The target is a type II toxin-antitoxin system toxin of the RelE/ParE family, from an Elusimicrobiota bacterium.

Target sequence: MFSLVYHPLVAKDIVGINRDIRQRLAKAIQERLSSHPESYGKPLRGDLAGYWTLRVGDYRVVYRVVKHEVWIFAIINRRDVYSEVMNRLSWGASAEA

Starting binder: QKKKEEEEEEEDEYDREMKLLIFLFMYMTAGRIAAETGDEEAKKLRREMKEALKSAKSPEELLKNYPEFFKRFEKVMEKYMSQ

Computed backbone of the complex, before any changes:
């Protein structure tokens, strides 16, 4: 129904994910996004309008629906990336933040 | 309902969280594209995003120029995918 299009760097990143988690991601993406990408995902608003997210455990799959294709823009481990952002956000804990 | 107001506030926070996650993803990915290909737009974008990360004093300040960074990243990504 919908073709899945992965950015090459995203496809490369998936290989580094734990095998059980990678299989869950691949299954969720295939089953949900190739059939009903706008039913299973949550649309982003504002500056990211036109993009969608799918939650799979700690991961967020960011994608667009263009015609009959689902373009997988990013697969983000929320915990790992959020830790880096939260280190930066601790700027507000300093007097100069 | 009161739940409606709470859900809207949670959606605003979710959207901001996703912007931050996507910003860091774009920064790292532009760096990888620049390293692999030498693309001048990817190099320039990475440098500007790095400067924004170093100079921002809050998440709100970091996200001020988000629409421009996002548009430029889309172009860099599109070019990379076309090889």
């Amino acid at each position: 129904m919908f073709s899945l299009v992965y950015h090459p760097l995203v496809a490369k990143d998936i290989v580094g994910i734990n095998r059980d988690i990678r299989q869950r991601l691949a299954k969720a993406i295939q089953e949900r996004l190739s059939s009903h990408p706008e039913s299973y995902g949550k649309p982003l608003r504002g500056d990211l309008a036109g993009y969608w997210t799918l939650r799979v455990g700690d991961y967020r799959v960011v994608y667009r629906v263009v015609k009959h294709e689902v373009w997988i823009f990013a697969i983000i481990n929320r915990r790992d990336v959020y830790s880096e952002v939260m280190n930066r956000l601790s700027w507000g804990a300093s007097a100069e933040a | 309902q009161k739940k409606k107001e709470e859900e809207e506030e949670e959606e605003d926070e979710y959207d901001r969280e996703m912007k931050l996650l996507i910003f860091l993803f774009m920064y790292m990915t532009a760096g990888r594209i620049a390293a692999e290909t030498g693309d001048e737009e990817a190099k320039k974008l990475r440098r500007e995003m790095k400067e924004a990360l170093k100079s921002a004093k809050s998440p709100e300040e970091l996200l001020k120029n988000y629409p421009e960074f996002f548009k430029r990243f889309e172009k860099v990504m599109e070019k990379y995918m076309s090889q």

All structures and binding verdicts here came from prediction, and none was measured.

The first step was D15->Q, in the binder's first helix, where the aspartate had lain against target R45 and formed a salt bridge with it. The substitution was predicted to stabilize the complex greatly, and the result became the parent sequence. Q15 hydrogen-bonded to the backbone of target P43 and R45 and rested against L44 and R45. A longer, neutral amide probably suited this loop because it could donate hydrogen bonds as well as accept them.

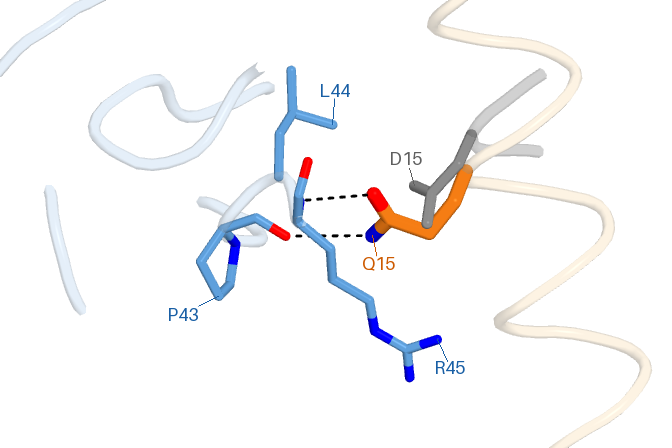
D15->Q beside target P43, L44 and R45, with the old side chain gray, the new one orange and the target's residues blue. Here and below, any dashes link polar atoms that lie close in one sampled model; the description keeps to bonds found in a majority of the models.

Next came E11->S, one turn earlier in the helix, replacing a glutamate that had paired with target K42. By the model, this variant was less likely to bind, and it was dropped. S11 only grazed target R45. Serine presumably lacked both the charge and the reach to engage this basic loop.

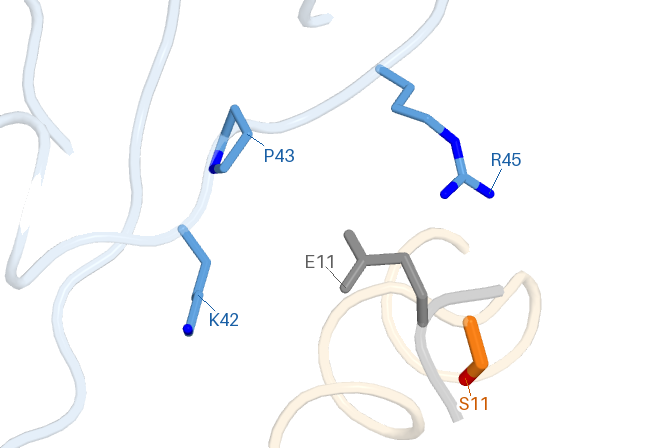
E11->S with target K42, P43 and R45.

R32->Y changed a residue late in the first helix that had formed a salt bridge with target D13. It was predicted to be very harmful and was not kept. The tyrosine lay against target L9 and K12 and hydrogen-bonded to K12, but these contacts apparently could not replace the charge pair. Binder F70 and E74 also lost some of their packing.

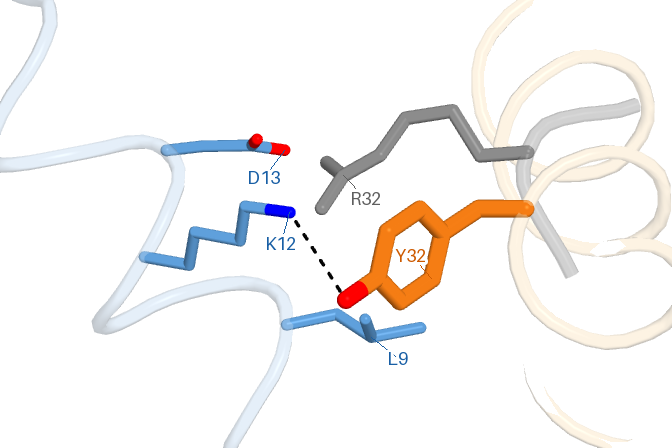
R32->Y with target L9, K12 and D13.

The fourth step, L20->V/K50->E/M81->A, made a substitution in each helix. L20 and K50 had no lasting contact with the target, while M81 had leaned on target H7 and W71. Together they were predicted to be helpful, and this design became the parent sequence. V20 met target Y82, E50 brushed L89, and A81 sat against P8. Binder L24, M28 and K54 also gained contacts with target Y82, V85 and L89, respectively. A closer fit along that target helix may explain the gain, though no single substitution could be credited.

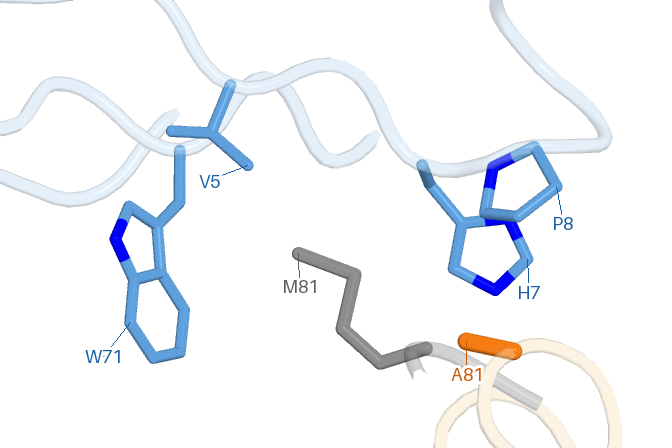
M81->A with target V5, H7, P8 and W71.

R32->G/Y66->K/E74->I followed. R32 had paired with target D13, while in the third helix Y66 had covered target D47 and L48, and E74 had hydrogen-bonded to Y51. The set was predicted to destabilize the complex, so the parent sequence stood. G32 made no lasting contact, and I74 touched target Y51 and F73 without the hydrogen bond. K66 paired with target D47, but binder K19 lost its own bridge to that residue. The lost polar contacts may have outweighed the new one.

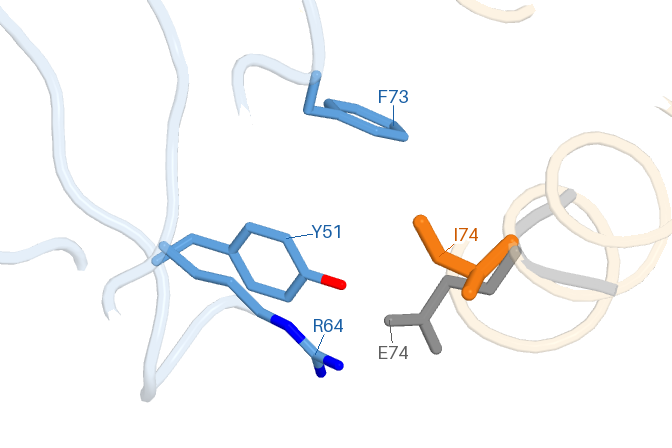
E74->I with target Y51, R64 and F73.

In I33->D/Y66->F/M77->L, the old residues had rested on target L9 (I33), D47 and L48 (Y66), and H7 and F73 (M77), with M77 also making a backbone hydrogen bond to H7. The model made this variant much less likely to bind, and it was set aside. F66 kept the same partners, L77 added target L9 but lost the hydrogen bond, and D33 hardly reached L9. Binder Y80 came away from target H7 and P8. A charge beside a leucine was a plausible cost, but was not tested alone.

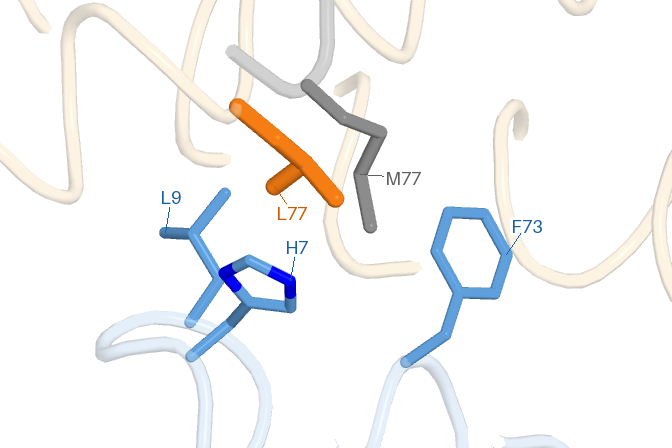
M77->L with target H7, L9 and F73.

The seventh step was F25->N/M28->A/Y80->W. F25 had lain on target strand residues A74 and I76, and M28 on E84 and V85. Y80, near the end of the third helix, had covered target H7, P8 and L9 and hydrogen-bonded to K12. The combination was predicted to destabilize the complex severely and was discarded. N25 retained only I76, A28 lost its partners, and W80 kept the packing without the hydrogen bond. Shrinking two hydrophobic side chains probably left the interface underfilled.

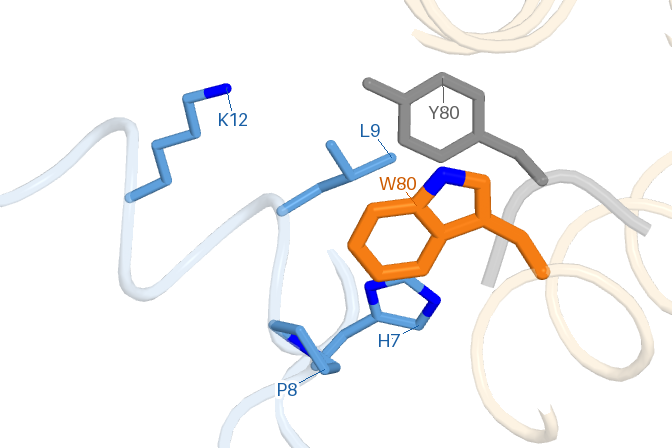
Y80->W with target H7, P8, L9 and K12.

M18->L altered a first-helix residue nestled against target L44, T53 and R60. The prediction was that it would be very harmful, and the methionine stayed. Leucine touched the same residues, so the local contacts did little to explain the size of the effect. Its branched shape may have fitted less well than a flexible chain, since nearby binder Y14 lost its hydrogen bond to target T53.

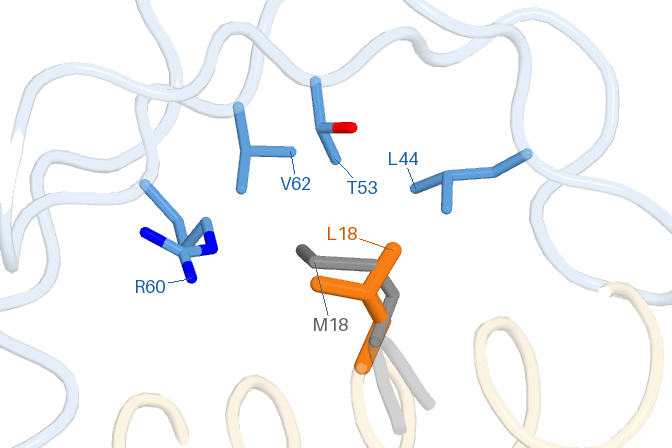
M18->L with target L44, T53, R60 and V62.

E36->P/F73->Y/A81->K replaced a glutamate paired with target K12, a phenylalanine lying against the target's own F73, and an alanine touching target P8. Binding became far less likely, by the model, and the parent sequence was retained. P36 made no lasting contact, Y73 kept its partner, and K81 only skimmed target H7, P8 and W71. Binder Y80 lost its packing against target H7, P8 and L9. The missing salt bridge, a helix-disrupting proline and the longer lysine could each have contributed.

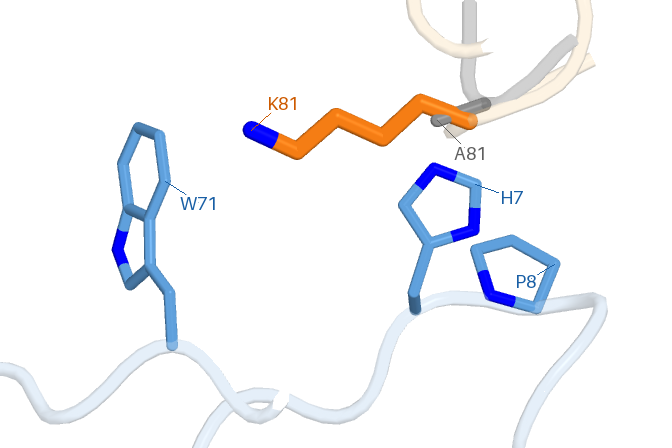
A81->K with target H7, P8 and W71.

The tenth step made F25->T alone, at the ring that had covered target A74 and I76. It was predicted to destabilize the complex and was not carried forward. Like the earlier asparagine, threonine reached only I76, suggesting that this patch of strand needed a large nonpolar side chain.

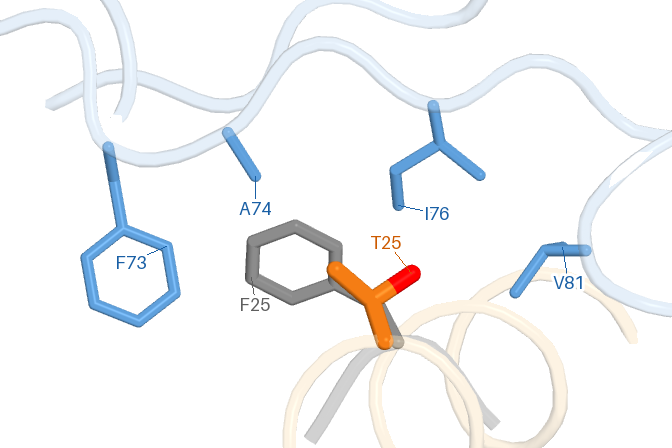
F25->T with target F73, A74, I76 and V81.

Q15->E exchanged the amide that had bonded to the backbone of target P43 and R45 for an acid of similar size. The model predicted harm, and glutamine was kept. E15 held the backbone bond to R45 and added a salt bridge with it, but lost P43 and L44. A carboxylate cannot donate a hydrogen bond to a backbone carbonyl, which may be why both acids fared worse here than glutamine.

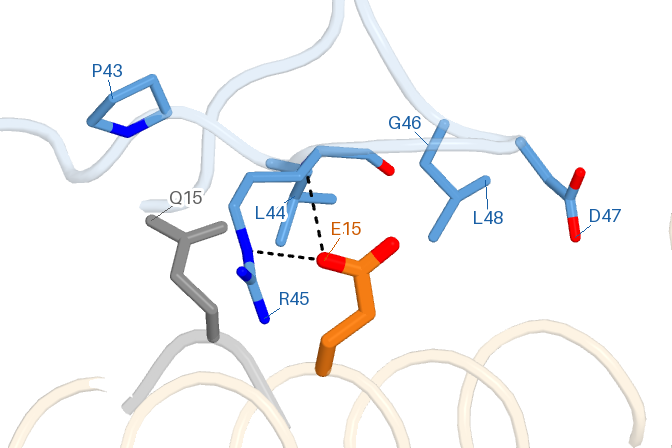
Q15->E with the target loop from P43 to L48.

Y14->K/Q15->D/M28->I lay wholly in the first helix. Y14 had rested on target K42 and hydrogen-bonded to T53, Q15 had held the P43 to R45 loop, and M28 had touched E84 and V85. This variant was much less likely to bind, by the model, and was dropped. K14 and D15 scarcely met the target, although I28 extended its contacts to target V81 and R88. Reversing the first step and placing a lysine near target K42 probably loosened the hold on the loop.

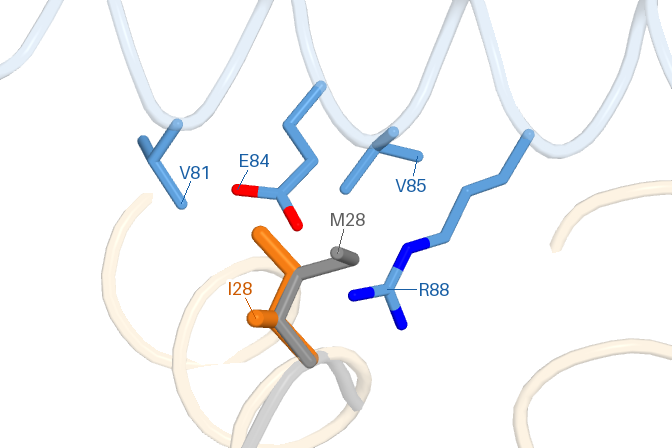
M28->I with target V81, E84, V85 and R88.

In the second helix, R46->Y replaced an arginine that had sat close to the like charge of target R88. It was predicted to be harmless but no real help, so the parent sequence stayed as it was. Y46 lay against R88 and hydrogen-bonded to it, and binder M28 reached R88 too. The apparent repulsion had perhaps cost little to begin with.

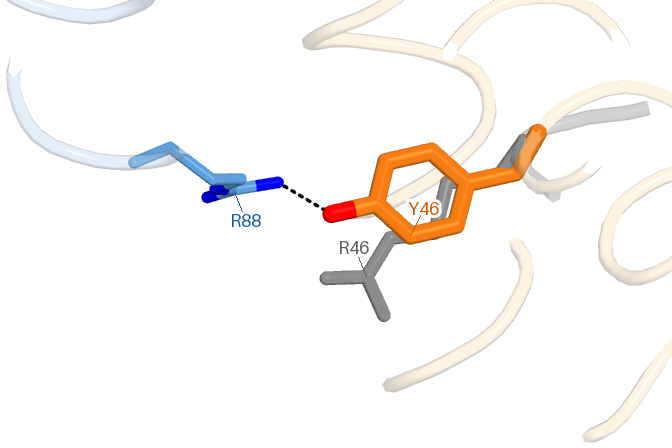
R46->Y with target R88.

R32->P returned to the arginine paired with target D13. A large destabilization of the complex was predicted, and the substitution was rejected. P32 had no lasting target contact, and the second helix's contacts rearranged, with binder K54 leaving target L89 while A56 and P59 met W91. As with tyrosine and glycine, the salt bridge was gone, and proline may also have distorted the helix.

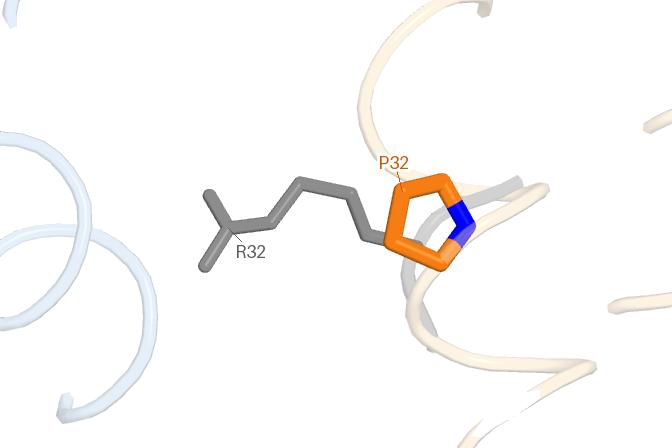
R32->P, with the old binder laid onto the new pose.

Q15->K put a positive charge in place of the amide bonded to the backbone of target P43 and R45. It was predicted to be very harmful and went no further. The binder shifted on the target, with K15 touching L48 instead. Binder D12 lost its bridge to target R45, and I22 lost contact with V62. The lysine was probably unwelcome beside the basic R45 and unable to reproduce the amide's backbone bonds.

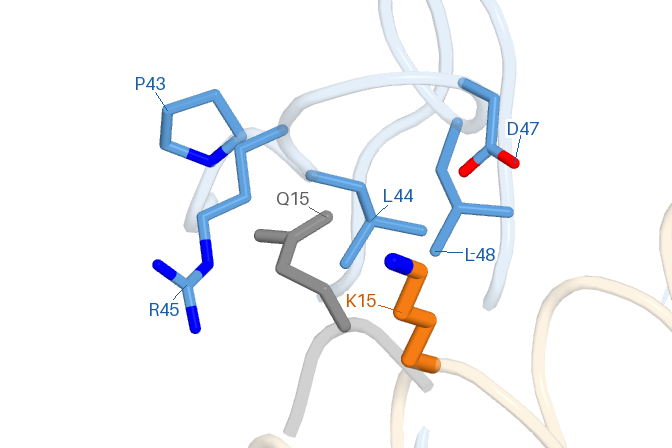
Q15->K with target P43, L44, R45, D47 and L48.

The sixteenth step, E50->I, changed a second-helix residue that had only brushed target L89. By the model, the variant was far less likely to bind, and E50 remained. Isoleucine made the same glancing contact, while distant binder Y80 lost its packing against target H7, P8 and L9. The contacts at position 50 did not explain the result.

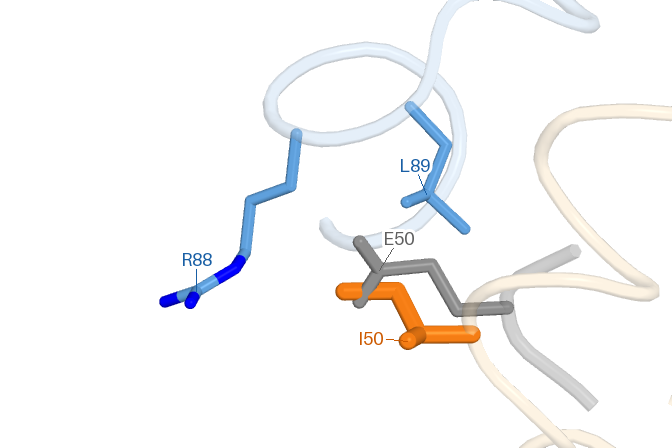
E50->I with target R88 and L89.

L21->D introduced an acid in the middle of the first helix, where leucine had lain against target R78 and Y82. It was predicted to be about neutral and was not adopted. D21 gave up Y82 but stayed against R78 and formed a salt bridge with it. The new charge pair may have roughly repaid the lost hydrophobic contact.

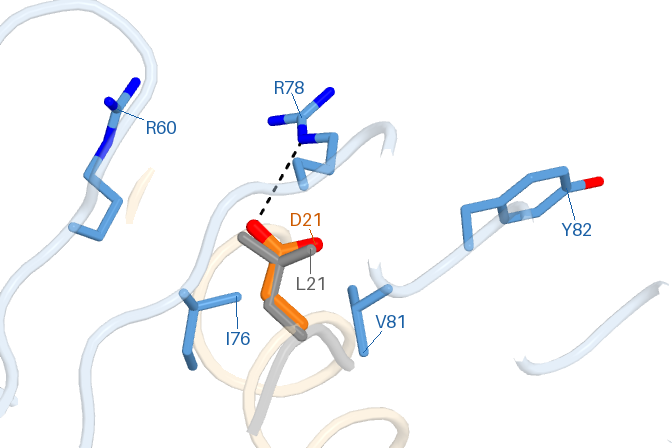
L21->D with target R60, I76, R78, V81 and Y82.

Then came L24->M/E50->A/Y80->E. L24 had touched target V81, Y82 and V85, E50 had grazed L89, and Y80 had covered H7, P8 and L9 while bonding to K12. The set was predicted to destabilize the complex sharply, leaving the parent sequence in place. M24 lost Y82, A50 made no lasting contact, and E80 kept only L9. Binder A81 also left target P8. Removing the ring at position 80 was a likely cost, though the substitutions could not be separated.

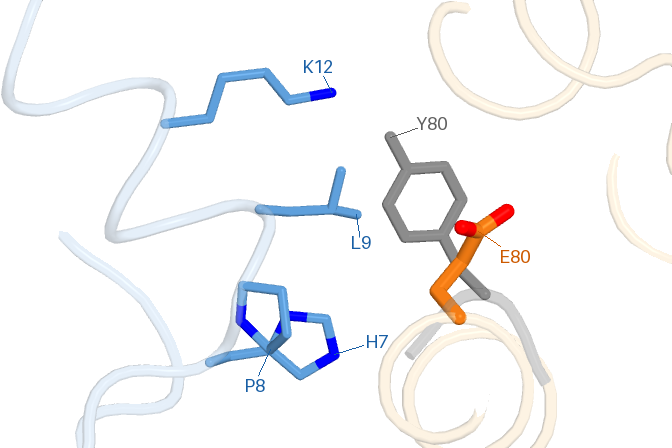
Y80->E with target H7, P8, L9 and K12.

E11->I/L24->Y/Y80->H replaced the glutamate paired with target K42, the leucine against V81, Y82 and V85, and the tyrosine spanning H7 to L9 and bonded to K12. The model made binding less likely, and the variant was not kept. I11 touched target R45 but lost the salt bridge, Y24 traded Y82 for E84, and H80 made only faint contact with H7 and L9. Binder M28 lost target E84 and V85, perhaps crowded out by Y24, but any of the substitutions could have shared the blame.

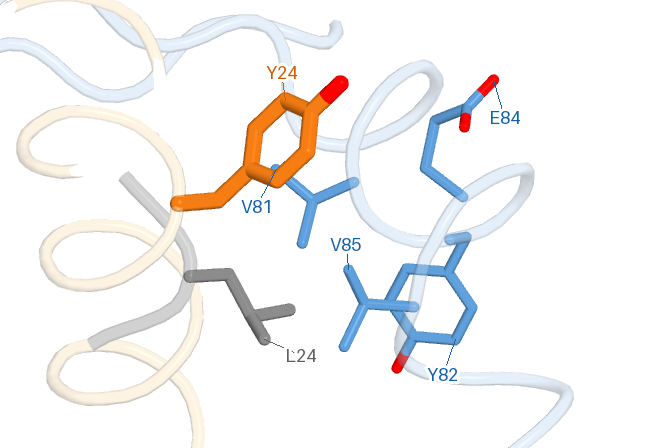
L24->Y with target V81, Y82, E84 and V85.

The best design overall was the parent sequence from the fourth step, carrying D15->Q/L20->V/K50->E/M81->A. It was predicted to be far more likely to bind than the starting binder, and its interface was modelled with confidence.

Final binder: QKKKEEEEEEEDEYQREMKVLIFLFMYMTAGRIAAETGDEEAKKLRREMEEALKSAKSPEELLKNYPEFFKRFEKVMEKYASQ

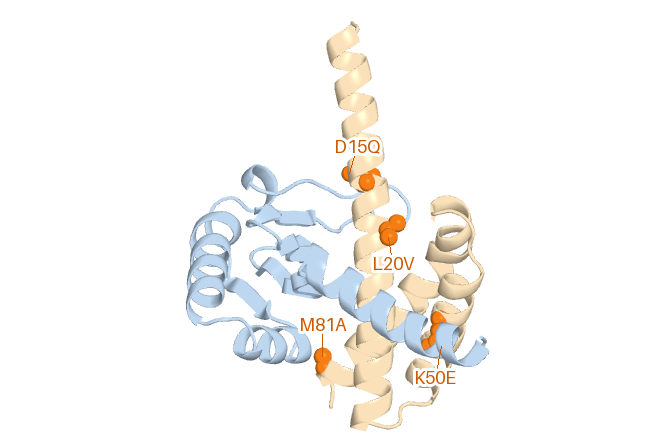
The whole final complex, with the target pale blue, the binder pale orange and the side chains that differ from the start as orange spheres.

Against this target, the predictions favor a first helix that combines polar anchors with a hydrophobic middle. The clearest preference is for glutamine at binder position 15, where it bonds to the backbone of the target's P43 to R45 loop, over either acid or lysine. Single substitutions also support glutamate at 11 for target K42, arginine at 32 for target D13, methionine at 18 against target L44, T53 and R60, and a large nonpolar ring at 25 over target A74 and I76. Glutamate is favored over isoleucine at 50, for unclear reasons.

With less certainty, because they changed only in groups, the predictions favor binder Y14 by target T53, the nonpolar V20, L24 and M28 along the target helix from V81 to V85, and E74 by target Y51. The same holds for M77, Y80 and a small A81 over target H7 to L9. There is some freedom at binder positions 21 and 46, which accepted aspartate and tyrosine, respectively. The changes to avoid are positive charge at 15, removal of the salt bridges at 11 and 32, proline in the first helix, small polar residues at 25, and even the conservative swap to leucine at 18.